# Swapping side chains on an antibody against thioredoxin

The surface this antibody Fv covers on a Pseudomonadota thioredoxin has a mixed character. A loop bearing a tryptophan leads into a helix that offers an arginine among nonpolar side chains, and beside them lies a cluster of acidic residues.

Target: MYHIHDETKGLIFDVTEESFQKQVIEASHIKPILVDFWADWCAPCRMLTPILETAVAEYAGSWYLAKVEVDDNMRLAGHYKLRGFPTVLLFKDGEIIGRFASAKPLHWVREFIDEHL

Starting design: VH: EVQLVQSGAEVKKPGSSVKVSCKASGYTFTDYVIHWVRQAPGQGLEWIGEIIIAYDFTKYNQKFKDRATLTVDKSTSTAYMELSSLRSEDTAVYYCARDLGLEHSLVFGVWGQGTLVTVSS VL: DIQMTQSPSSVSASVGDRVTITCKASQSIISHLAWYQQKPGKSPKLLIYKVGNLQSGVPSRFSDSGSGTDFTLTISSLQPEDFATYFCQQHKRLPVTFGGGTKVEIK

Computed backbone of the complex, before any changes:
Amino acid sequence: MYHIHDETKGLIFDVTEESFQKQVIEASHIKPILVDFWADWCAPCRMLTPILETAVAEYAGSWYLAKVEVDDNMRLAGHYKLRGFPTVLLFKDGEIIGRFASAKPLHWVREFIDEHL
Amino acid sequence: EVQLVQSGAEVKKPGSSVKVSCKASGYTFTDYVIHWVRQAPGQGLEWIGEIIIAYDFTKYNQKFKDRATLTVDKSTSTAYMELSSLRSEDTAVYYCARDLGLEHSLVFGVWGQGTLVTVSS
Amino acid sequence: DIQMTQSPSSVSASVGDRVTITCKASQSIISHLAWYQQKPGKSPKLLIYKVGNLQSGVPSRFSDSGSGTDFTLTISSLQPEDFATYFCQQHKRLPVTFGGGTKVEIK
């Protein structure tokens, strides 16, 4: 049996400066979007990524995970005045309703989601 | 003085395992990332993987993920790299290396002296 | 994976010569490039990281330049202690990858 990696599966997707309005701002009117600003050179970012992947799967499509690589999207990082990484923004109805920085364990992420959604 | 001191050279038979140690001193062990890199004779450098000590988080080069295991002992400030199912092409000098800190965690500012692992029949 | 192509593979030079070594990435690494020096039987030593950031204790005759995919290490006036092998390394993405090395030899 062949496993197909389906980029349109819908829970986790890469976002750019060009797609942010549609994939985050507008899409957050349908379902909340958790946005992770990351880079590979950022050690805490590397730890947080699998934690967020686990969390988004546990919530079974109640919200989506958008990934923004900061070196390729520096204007977005500047627009939101991000000072350090990782930085995570929770969008709902076109607005930021929650945020956190630095790596967090899975139980902390669950509490953050439950508190805001 | 920041130092990484590795265990001595090893001679191994194909199919066996090796565990190389890397003792850190002169800095706060849990504040940095330890990387492992190897160099076959007359060859370039190849990244094996990392351990982010504060988070007990490992990531491996896909080439090694089924055979390499990175661990630490925080009480002795020692990192370990174990490579299993050894083959002759695993003959190399194995280095541990420390990063420069959170903003430059993929840059190797401090290196151990290297451990020669020779795999021969 | 990002491939790093380094040239030349070797250079014969005299003390006082200006030496340049090039490194090319298979895709943009912006400025996330480091240079290492390695002498026979020794571990690599970091010289420069993130283009332009000279490691403490590294002589000012070492410099680098470039962005995107094309990078250069320059030794402005070669000294006896500079005969070694030099490696570039991209540090933008995992797995980090190294150039094949450039051996700088005495003429």
């Amino acid at each position: 049996m062949y496993h197909i990696h389906d980029e349109t599966k819908g829970l986790i997707f890469d976002v750019t400066e060009e797609s942010f309005q549609k994939q985050v701002i507008e899409a957050s009117h349908i379902k909340p979007i958790l946005v992770d600003f990351w880079a590979d050179w950022c050690a805490p970012c590397r730890m947080l990524t699998p934690i967020l992947e686990t969390a988004v799967a546990e919530y079974a499509g109640s919200w989506y995970l958008a990934k923004v690589e900061v070196d390729d999207n520096m204007r977005l990082a500047g627009h939101y005045k991000l000072r350090g990484f990782p930085t995570v923004l929770l969008f709902k109805d076109g607005e930021i309703i929650g945020r956190f920085a630095s790596a967090k364990p899975l139980h902390w992420v669950r509490e953050f989601i439950d508190e805001h959604l | 003085e920041v130092q990484l001191v590795q265990s001595g050279a090893e001679v191994k038979k194909p199919g066996s395992s090796v565990k190389v140690s890397c003792k850190a001193s002169g800095y706060t062990f849990t504040d940095y990332v330890i990387h492992w890199v190897r160099q076959a004779p007359g060859q370039g450098l190849e990244w094996i993987g990392e351990i982010i000590i504060a988070y007990d988080f490992t990531k491996y080069n896909q080439k090694f993920k089924d055979r390499a295991t990175l661990t630490v002992d925080k009480s002795t400030s020692t990192a370990y790299m174990e490579l299993s199912s050894l083959r002759s092409e695993d003959t190399a000098v194995y280095y541990c290396a420390r990063d420069l800190g959170l903003e430059h965690s993929l840059v190797f500012g401090v290196w151990g002296q290297g451990t020669l692992v020779t795999v021969s029949s | 994976d990002i491939q790093m192509t380094q040239s030349p593979s070797s250079v014969s030079a005299s003390v006082g010569d200006r030496v340049t070594i090039t490194c090319k990435a298979s895709q943009s690494i912006i400025s996330h490039l480091a240079w290492y020096q390695q002498k026979p039987g020794k571990s690599p030593k970091l010289l420069i990281y993130k283009v332009g950031n000279l490691q403490s204790g590294v002589p000012s005759r070492f410099s680098d330049s470039g962005s995107g995919t094309d990078f250069t290490l320059t030794i402005s006036s070669l000294q006896p202690e500079d005969f070694a092998t030099y490696f570039c390394q991209q540090h933008k993405r995992l797995p980090v990858t190294f150039g094949g090395g450039t051996k700088v030899e005495i003429k």

Antibody residues carry H: for the heavy chain or L: for the light chain, and target residues have no prefix. Numbering runs sequentially along each chain. All structures and outcomes here come from computed models of the complex, not from measurements. Each round starts from the best design so far, called the baseline.

## Round 1: Y to M at position H:55

H:Y55, in CDR-H2, rests against P44 and M47 on the target helix. The swap is expected to reduce affinity, so tyrosine stays. Methionine reaches M47 but loses P44, suggesting that a broad ring spans the pair better than a flexible chain.

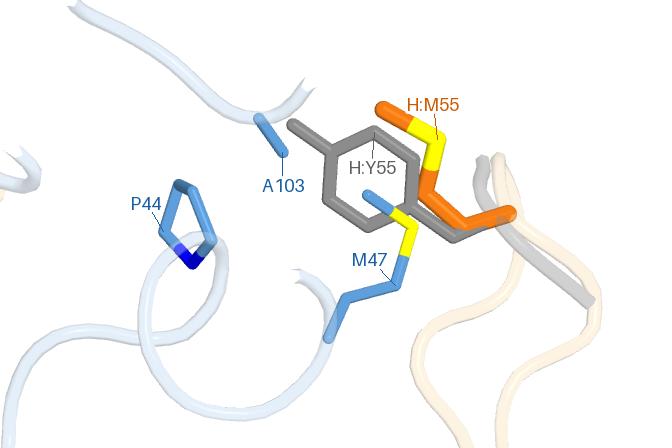
Y to M at position H:55, with the old side chain gray, the new one orange, and target P44, M47 and A103 blue. Throughout, dashed lines are the polar contacts of just the one model drawn; the description keeps to bonds found in a majority of the models.

## Round 2: E to V at position H:103, H to R at position L:32

H:E103, in CDR-H3, only grazes W41. L:H32, in CDR-L1, lies against W41 and D71 and hydrogen-bonds to D71. Predicted affinity is about level, and neither swap is kept. Valine still just grazes W41, while arginine retains both neighbours and forms a salt bridge with D71, which L:K92 now touches too. These added contacts bring no evident benefit.

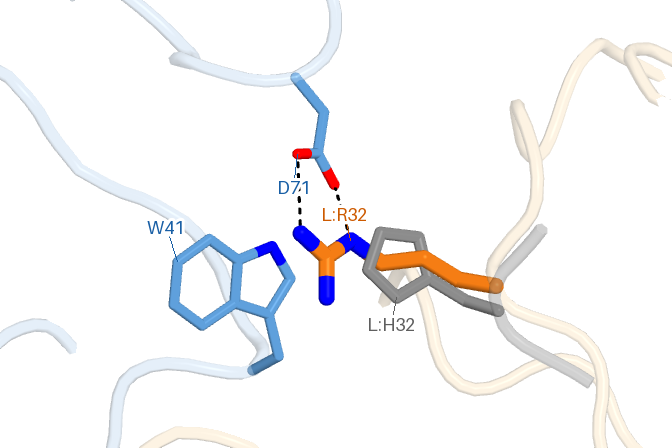
H to R at position L:32, beside target W41 and D71.

## Round 3: K to R at position L:92

L:K92, in CDR-L3, forms salt bridges with E69 and D72. Arginine is expected to enhance affinity and enters the baseline. It keeps both bridges and adds one to D71, probably because its wide guanidinium group can engage more of the acidic cluster. Elsewhere, H:L106 loses contact with D40.

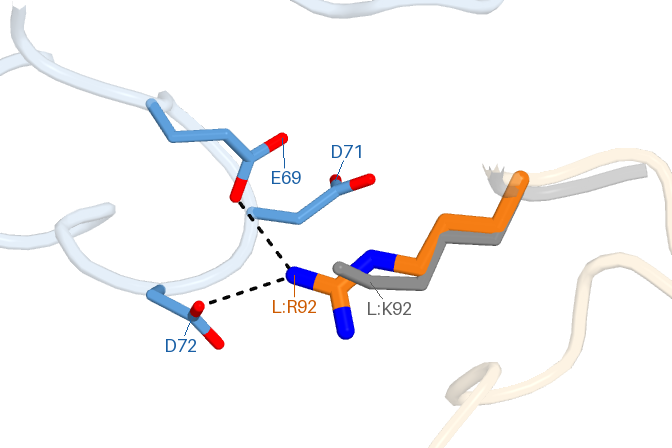
K to R at position L:92, with target E69, D71 and D72.

## Round 4: H to Y at position L:32

In this baseline, L:H32 touches and hydrogen-bonds to both W41 and D71. The swap is expected to enhance affinity and is carried forward. Tyrosine makes the same contacts, while L:R92 gives up its bridge to D71. The contacts alone do not explain the gain, though the larger ring may fit more snugly.

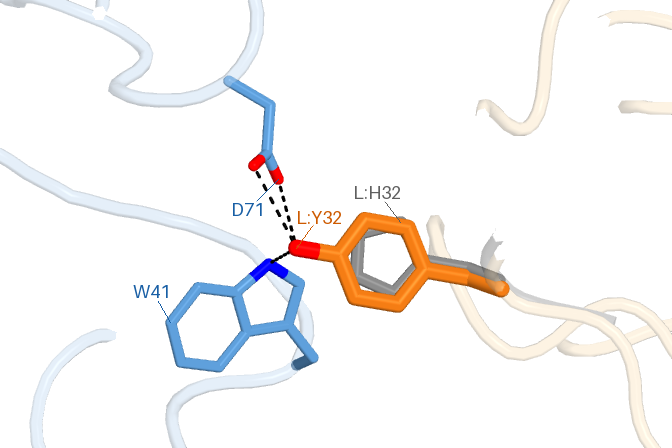
H to Y at position L:32, next to target W41 and D71.

## Round 5: G to A at position H:109

H:G109, in CDR-H3, has no lasting contact with the target. Affinity is expected to stay much the same, and glycine remains. Alanine makes no consistent contact either, so its methyl group seems simply to be tolerated.

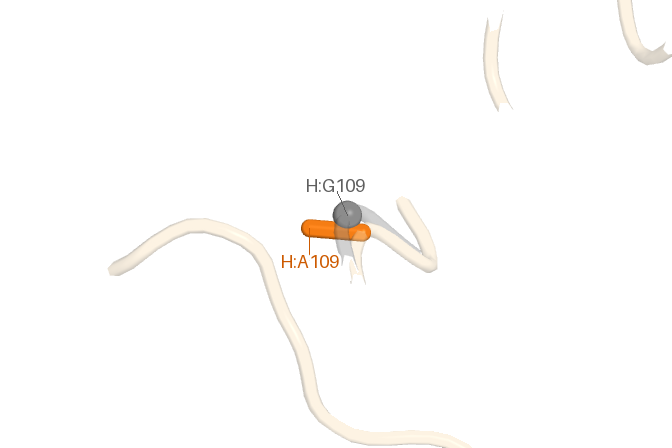
G to A at position H:109, with no target residue near enough to draw.

## Round 6: R to W at position L:93, L to I at position L:94

In CDR-L3, L:R93 forms salt bridges with E69 and D72, while L:L94 leans on R46 and hydrogen-bonds to D40 through its backbone. Together the swaps are expected to enhance affinity, and both are kept.

Tryptophan lies across M1, W38, D40 and E69. Isoleucine preserves leucine's contacts and also presses against D40. With L:R92 already pairing with the acids, broad packing may be worth more than a second positive charge, although neither swap can be credited alone.

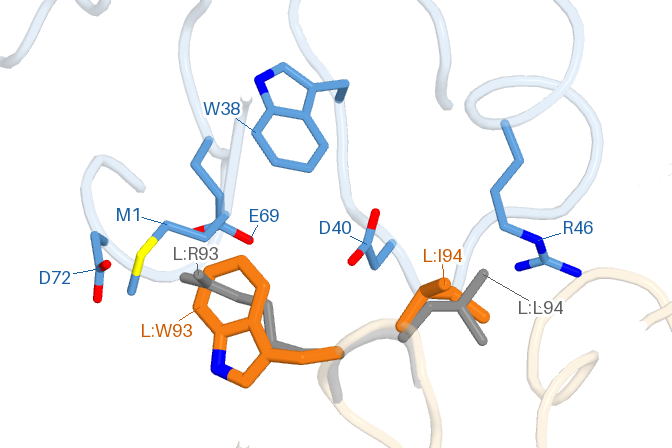
R to W at position L:93 and L to I at position L:94, among target M1, W38, D40, R46, E69 and D72.

## Round 7: F to Y at position H:57, E to F at position H:103

H:F57, in CDR-H2, covers R46, M47 and P50, and H:E103 brushes W41. This pair is expected to reduce affinity and is dropped. Tyrosine keeps the packing and adds a hydrogen bond to the R46 backbone, while H:F103 scarcely meets W41. The contacts offer no clear cause, but partly burying a hydroxyl or exposing a nonpolar ring could be costly.

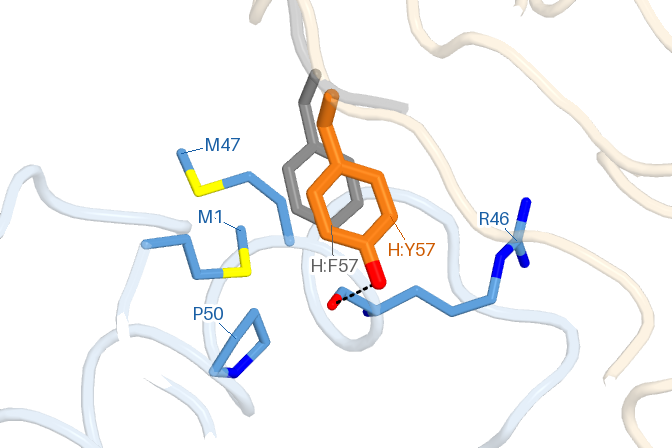
F to Y at position H:57, with target M1, R46, M47 and P50.

## Round 8: H to D at position H:35, E to Y at position H:50

H:H35, in CDR-H1, makes no stable target contact. H:E50, in CDR-H2, sits against R46 in a salt bridge. The swaps are expected to reduce affinity sharply, so the baseline stands. No reliable binding arrangement emerges, leaving the new contacts unknown. Replacing R46's charge partner with a bulky ring is a plausible cause, but the aspartate may also contribute.

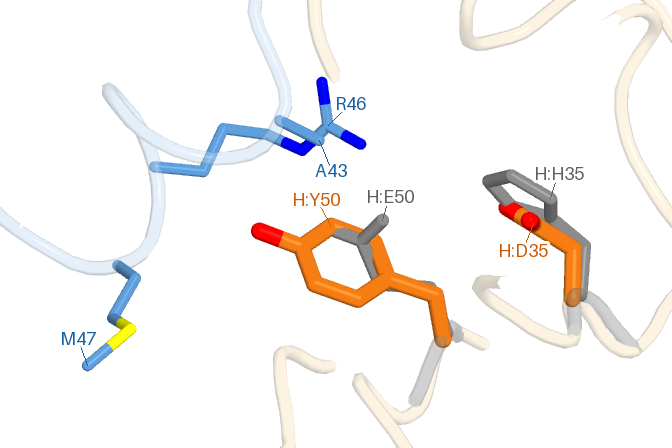
E to Y at position H:50 and H to D at position H:35, overlaid on the earlier design's pose near target A43, R46 and M47.

## Round 9: Y to S at position L:32

L:Y32 nestles against W41 and D71, hydrogen-bonding to each. Serine is expected to reduce affinity greatly, and tyrosine is retained. The small side chain holds no lasting contact. A hydroxyl is apparently of little use here without the reach and surface of a larger residue.

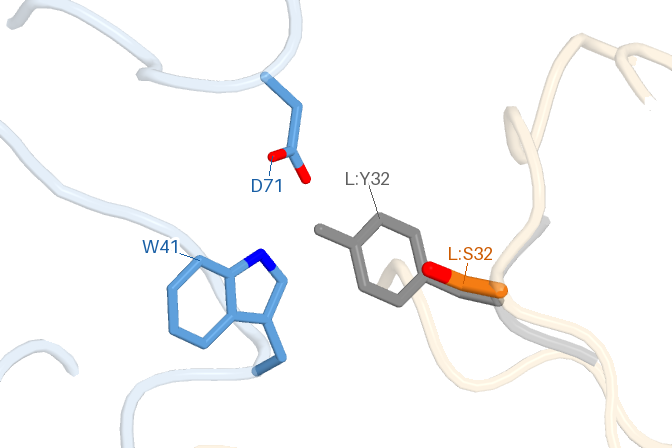
Y to S at position L:32, with target W41 and D71.

## Round 10: L to E at position H:102, I to V at position L:94

H:L102, in CDR-H3, skims W41, A43 and P44. L:I94 touches D40 and R46, with a backbone hydrogen bond to D40. The combination is expected to enhance affinity and becomes the baseline.

Glutamate only grazes W41, and valine keeps both D40 interactions but loses R46. Nearby, H:E103 settles against W41, while H:S105 loses its hydrogen bond to the A43 backbone. These shifts do not readily explain the gain. Perhaps a polar residue suits the loosely contacting position H:102.

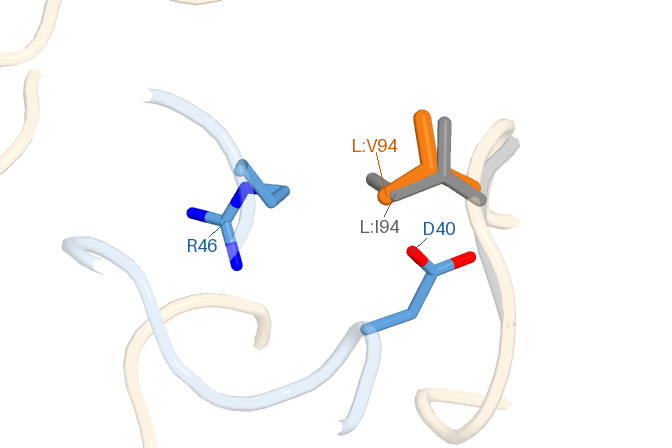
I to V at position L:94, beside target D40 and R46.

## Round 11: I to L at position L:30

L:I30, in CDR-L1, rests on D71. Predicted affinity hardly moves, so isoleucine stays. Leucine makes the same contact, suggesting that the exact branching matters little.

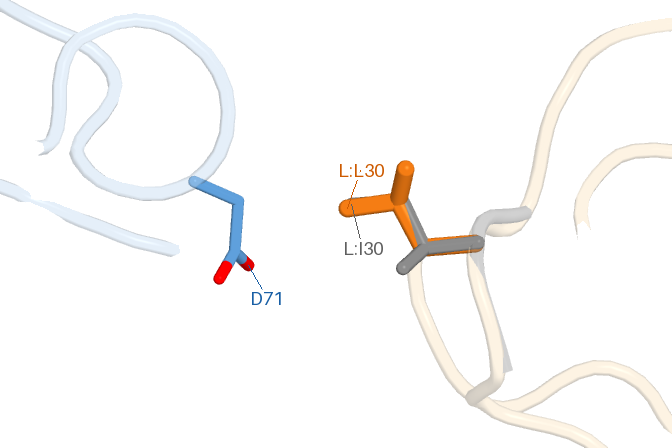
I to L at position L:30, next to target D71.

## Round 12: L to W at position H:106, Y to N at position L:32

H:L106, in CDR-H3, fits against W41 and R46, while L:Y32 touches and hydrogen-bonds to W41 and D71. Changing both is expected to reduce affinity severely, and neither swap is adopted. The model cannot place this variant with confidence. Tryptophan may crowd the interface, and asparagine may be too short, as serine seemed to be.

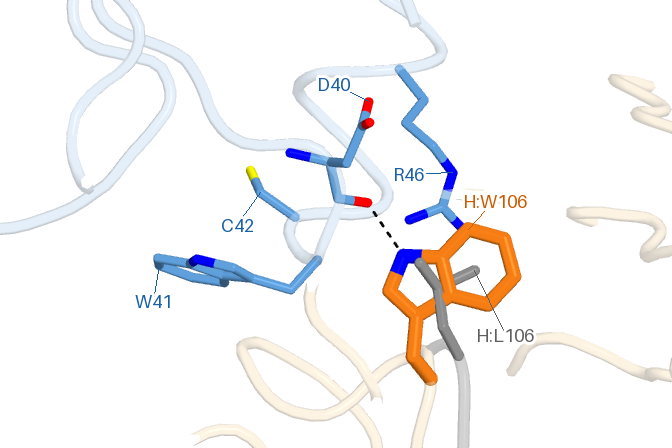
L to W at position H:106, with target D40, W41, C42 and R46.

## Round 13: S to D at position H:105

H:S105, in CDR-H3, touches A43 and hydrogen-bonds to R46 and the W41 backbone. Aspartate is expected to reduce affinity steeply and is discarded. It still touches A43 but trades both bonds for one to the A43 backbone, and H:E50 loses its packing against R46. This spot probably suits a compact hydroxyl, which can donate as well as accept hydrogen bonds.

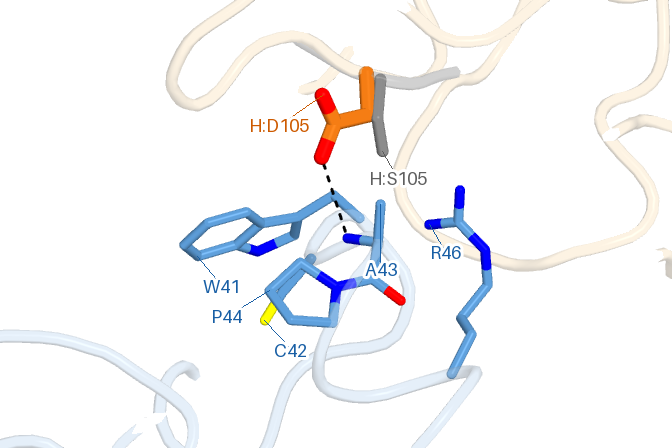
S to D at position H:105, among target W41, C42, A43, P44 and R46.

## Round 14: E to I at position H:50, S to N at position H:105

H:E50 holds R46 in a salt bridge, while H:S105 links R46, A43 and the W41 backbone. The pair is expected to reduce affinity greatly, leaving the baseline unchanged. The modelled antibody binds in a different pose, with isoleucine grazing A60 and asparagine hydrogen-bonding to its backbone. Removing two partners of R46 likely unsettles the original site.

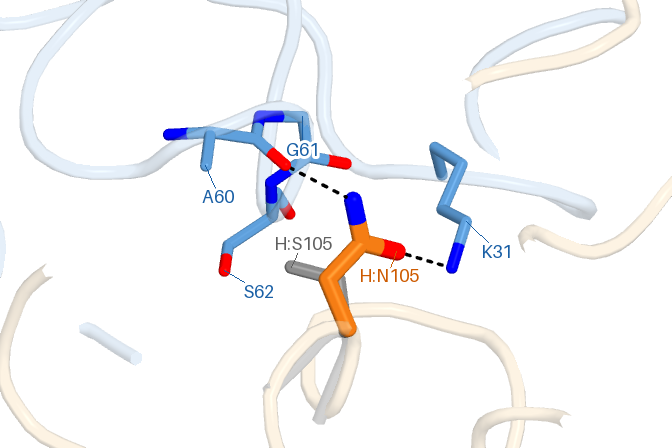
S to N at position H:105, with the old binder overlaid on the new pose near target K31, A60, G61 and S62.

## What this surface asks of a binder

The best design comes from round 10 and is expected to enhance affinity greatly over the start. It carries H:E102, L:Y32, L:R92, L:W93 and L:V94, and its interface is confidently predicted.

Final design: VH: EVQLVQSGAEVKKPGSSVKVSCKASGYTFTDYVIHWVRQAPGQGLEWIGEIIIAYDFTKYNQKFKDRATLTVDKSTSTAYMELSSLRSEDTAVYYCARDLGEEHSLVFGVWGQGTLVTVSS VL: DIQMTQSPSSVSASVGDRVTITCKASQSIISYLAWYQQKPGKSPKLLIYKVGNLQSGVPSRFSDSGSGTDFTLTISSLQPEDFATYFCQQHRWVPVTFGGGTKVEIK

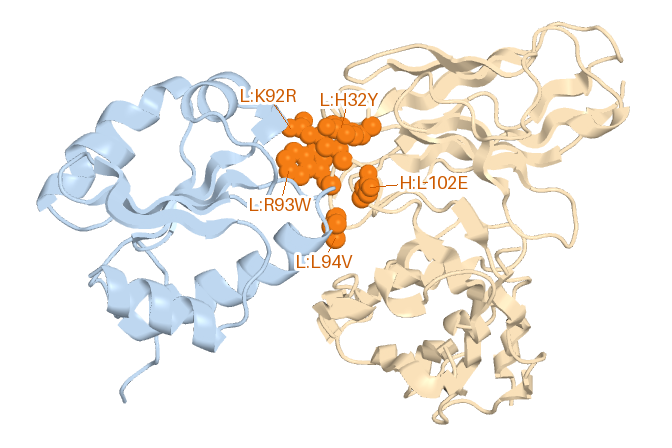
The final complex, with the target pale blue, the binder pale orange, and side chains that differ from the start as orange spheres.

Around R46 and W41, the predictions favor an acid at H:50, a small hydroxyl at H:105 and leucine at H:106, with aromatic rings at H:55 and H:57 covering the helix. On the acidic side, they favor tyrosine at L:32 spanning W41 and D71, and arginine at L:92 facing E69 and D72. Tryptophan at L:93 fares well alongside a branched nonpolar residue at L:94, whose backbone holds D40.

The predictions argue against shrinking L:32, trading the H:55 ring for methionine, or putting an acid at H:105. Combinations that remove the H:50 charge or enlarge H:106 are also disfavored, though those swaps appear only in pairs.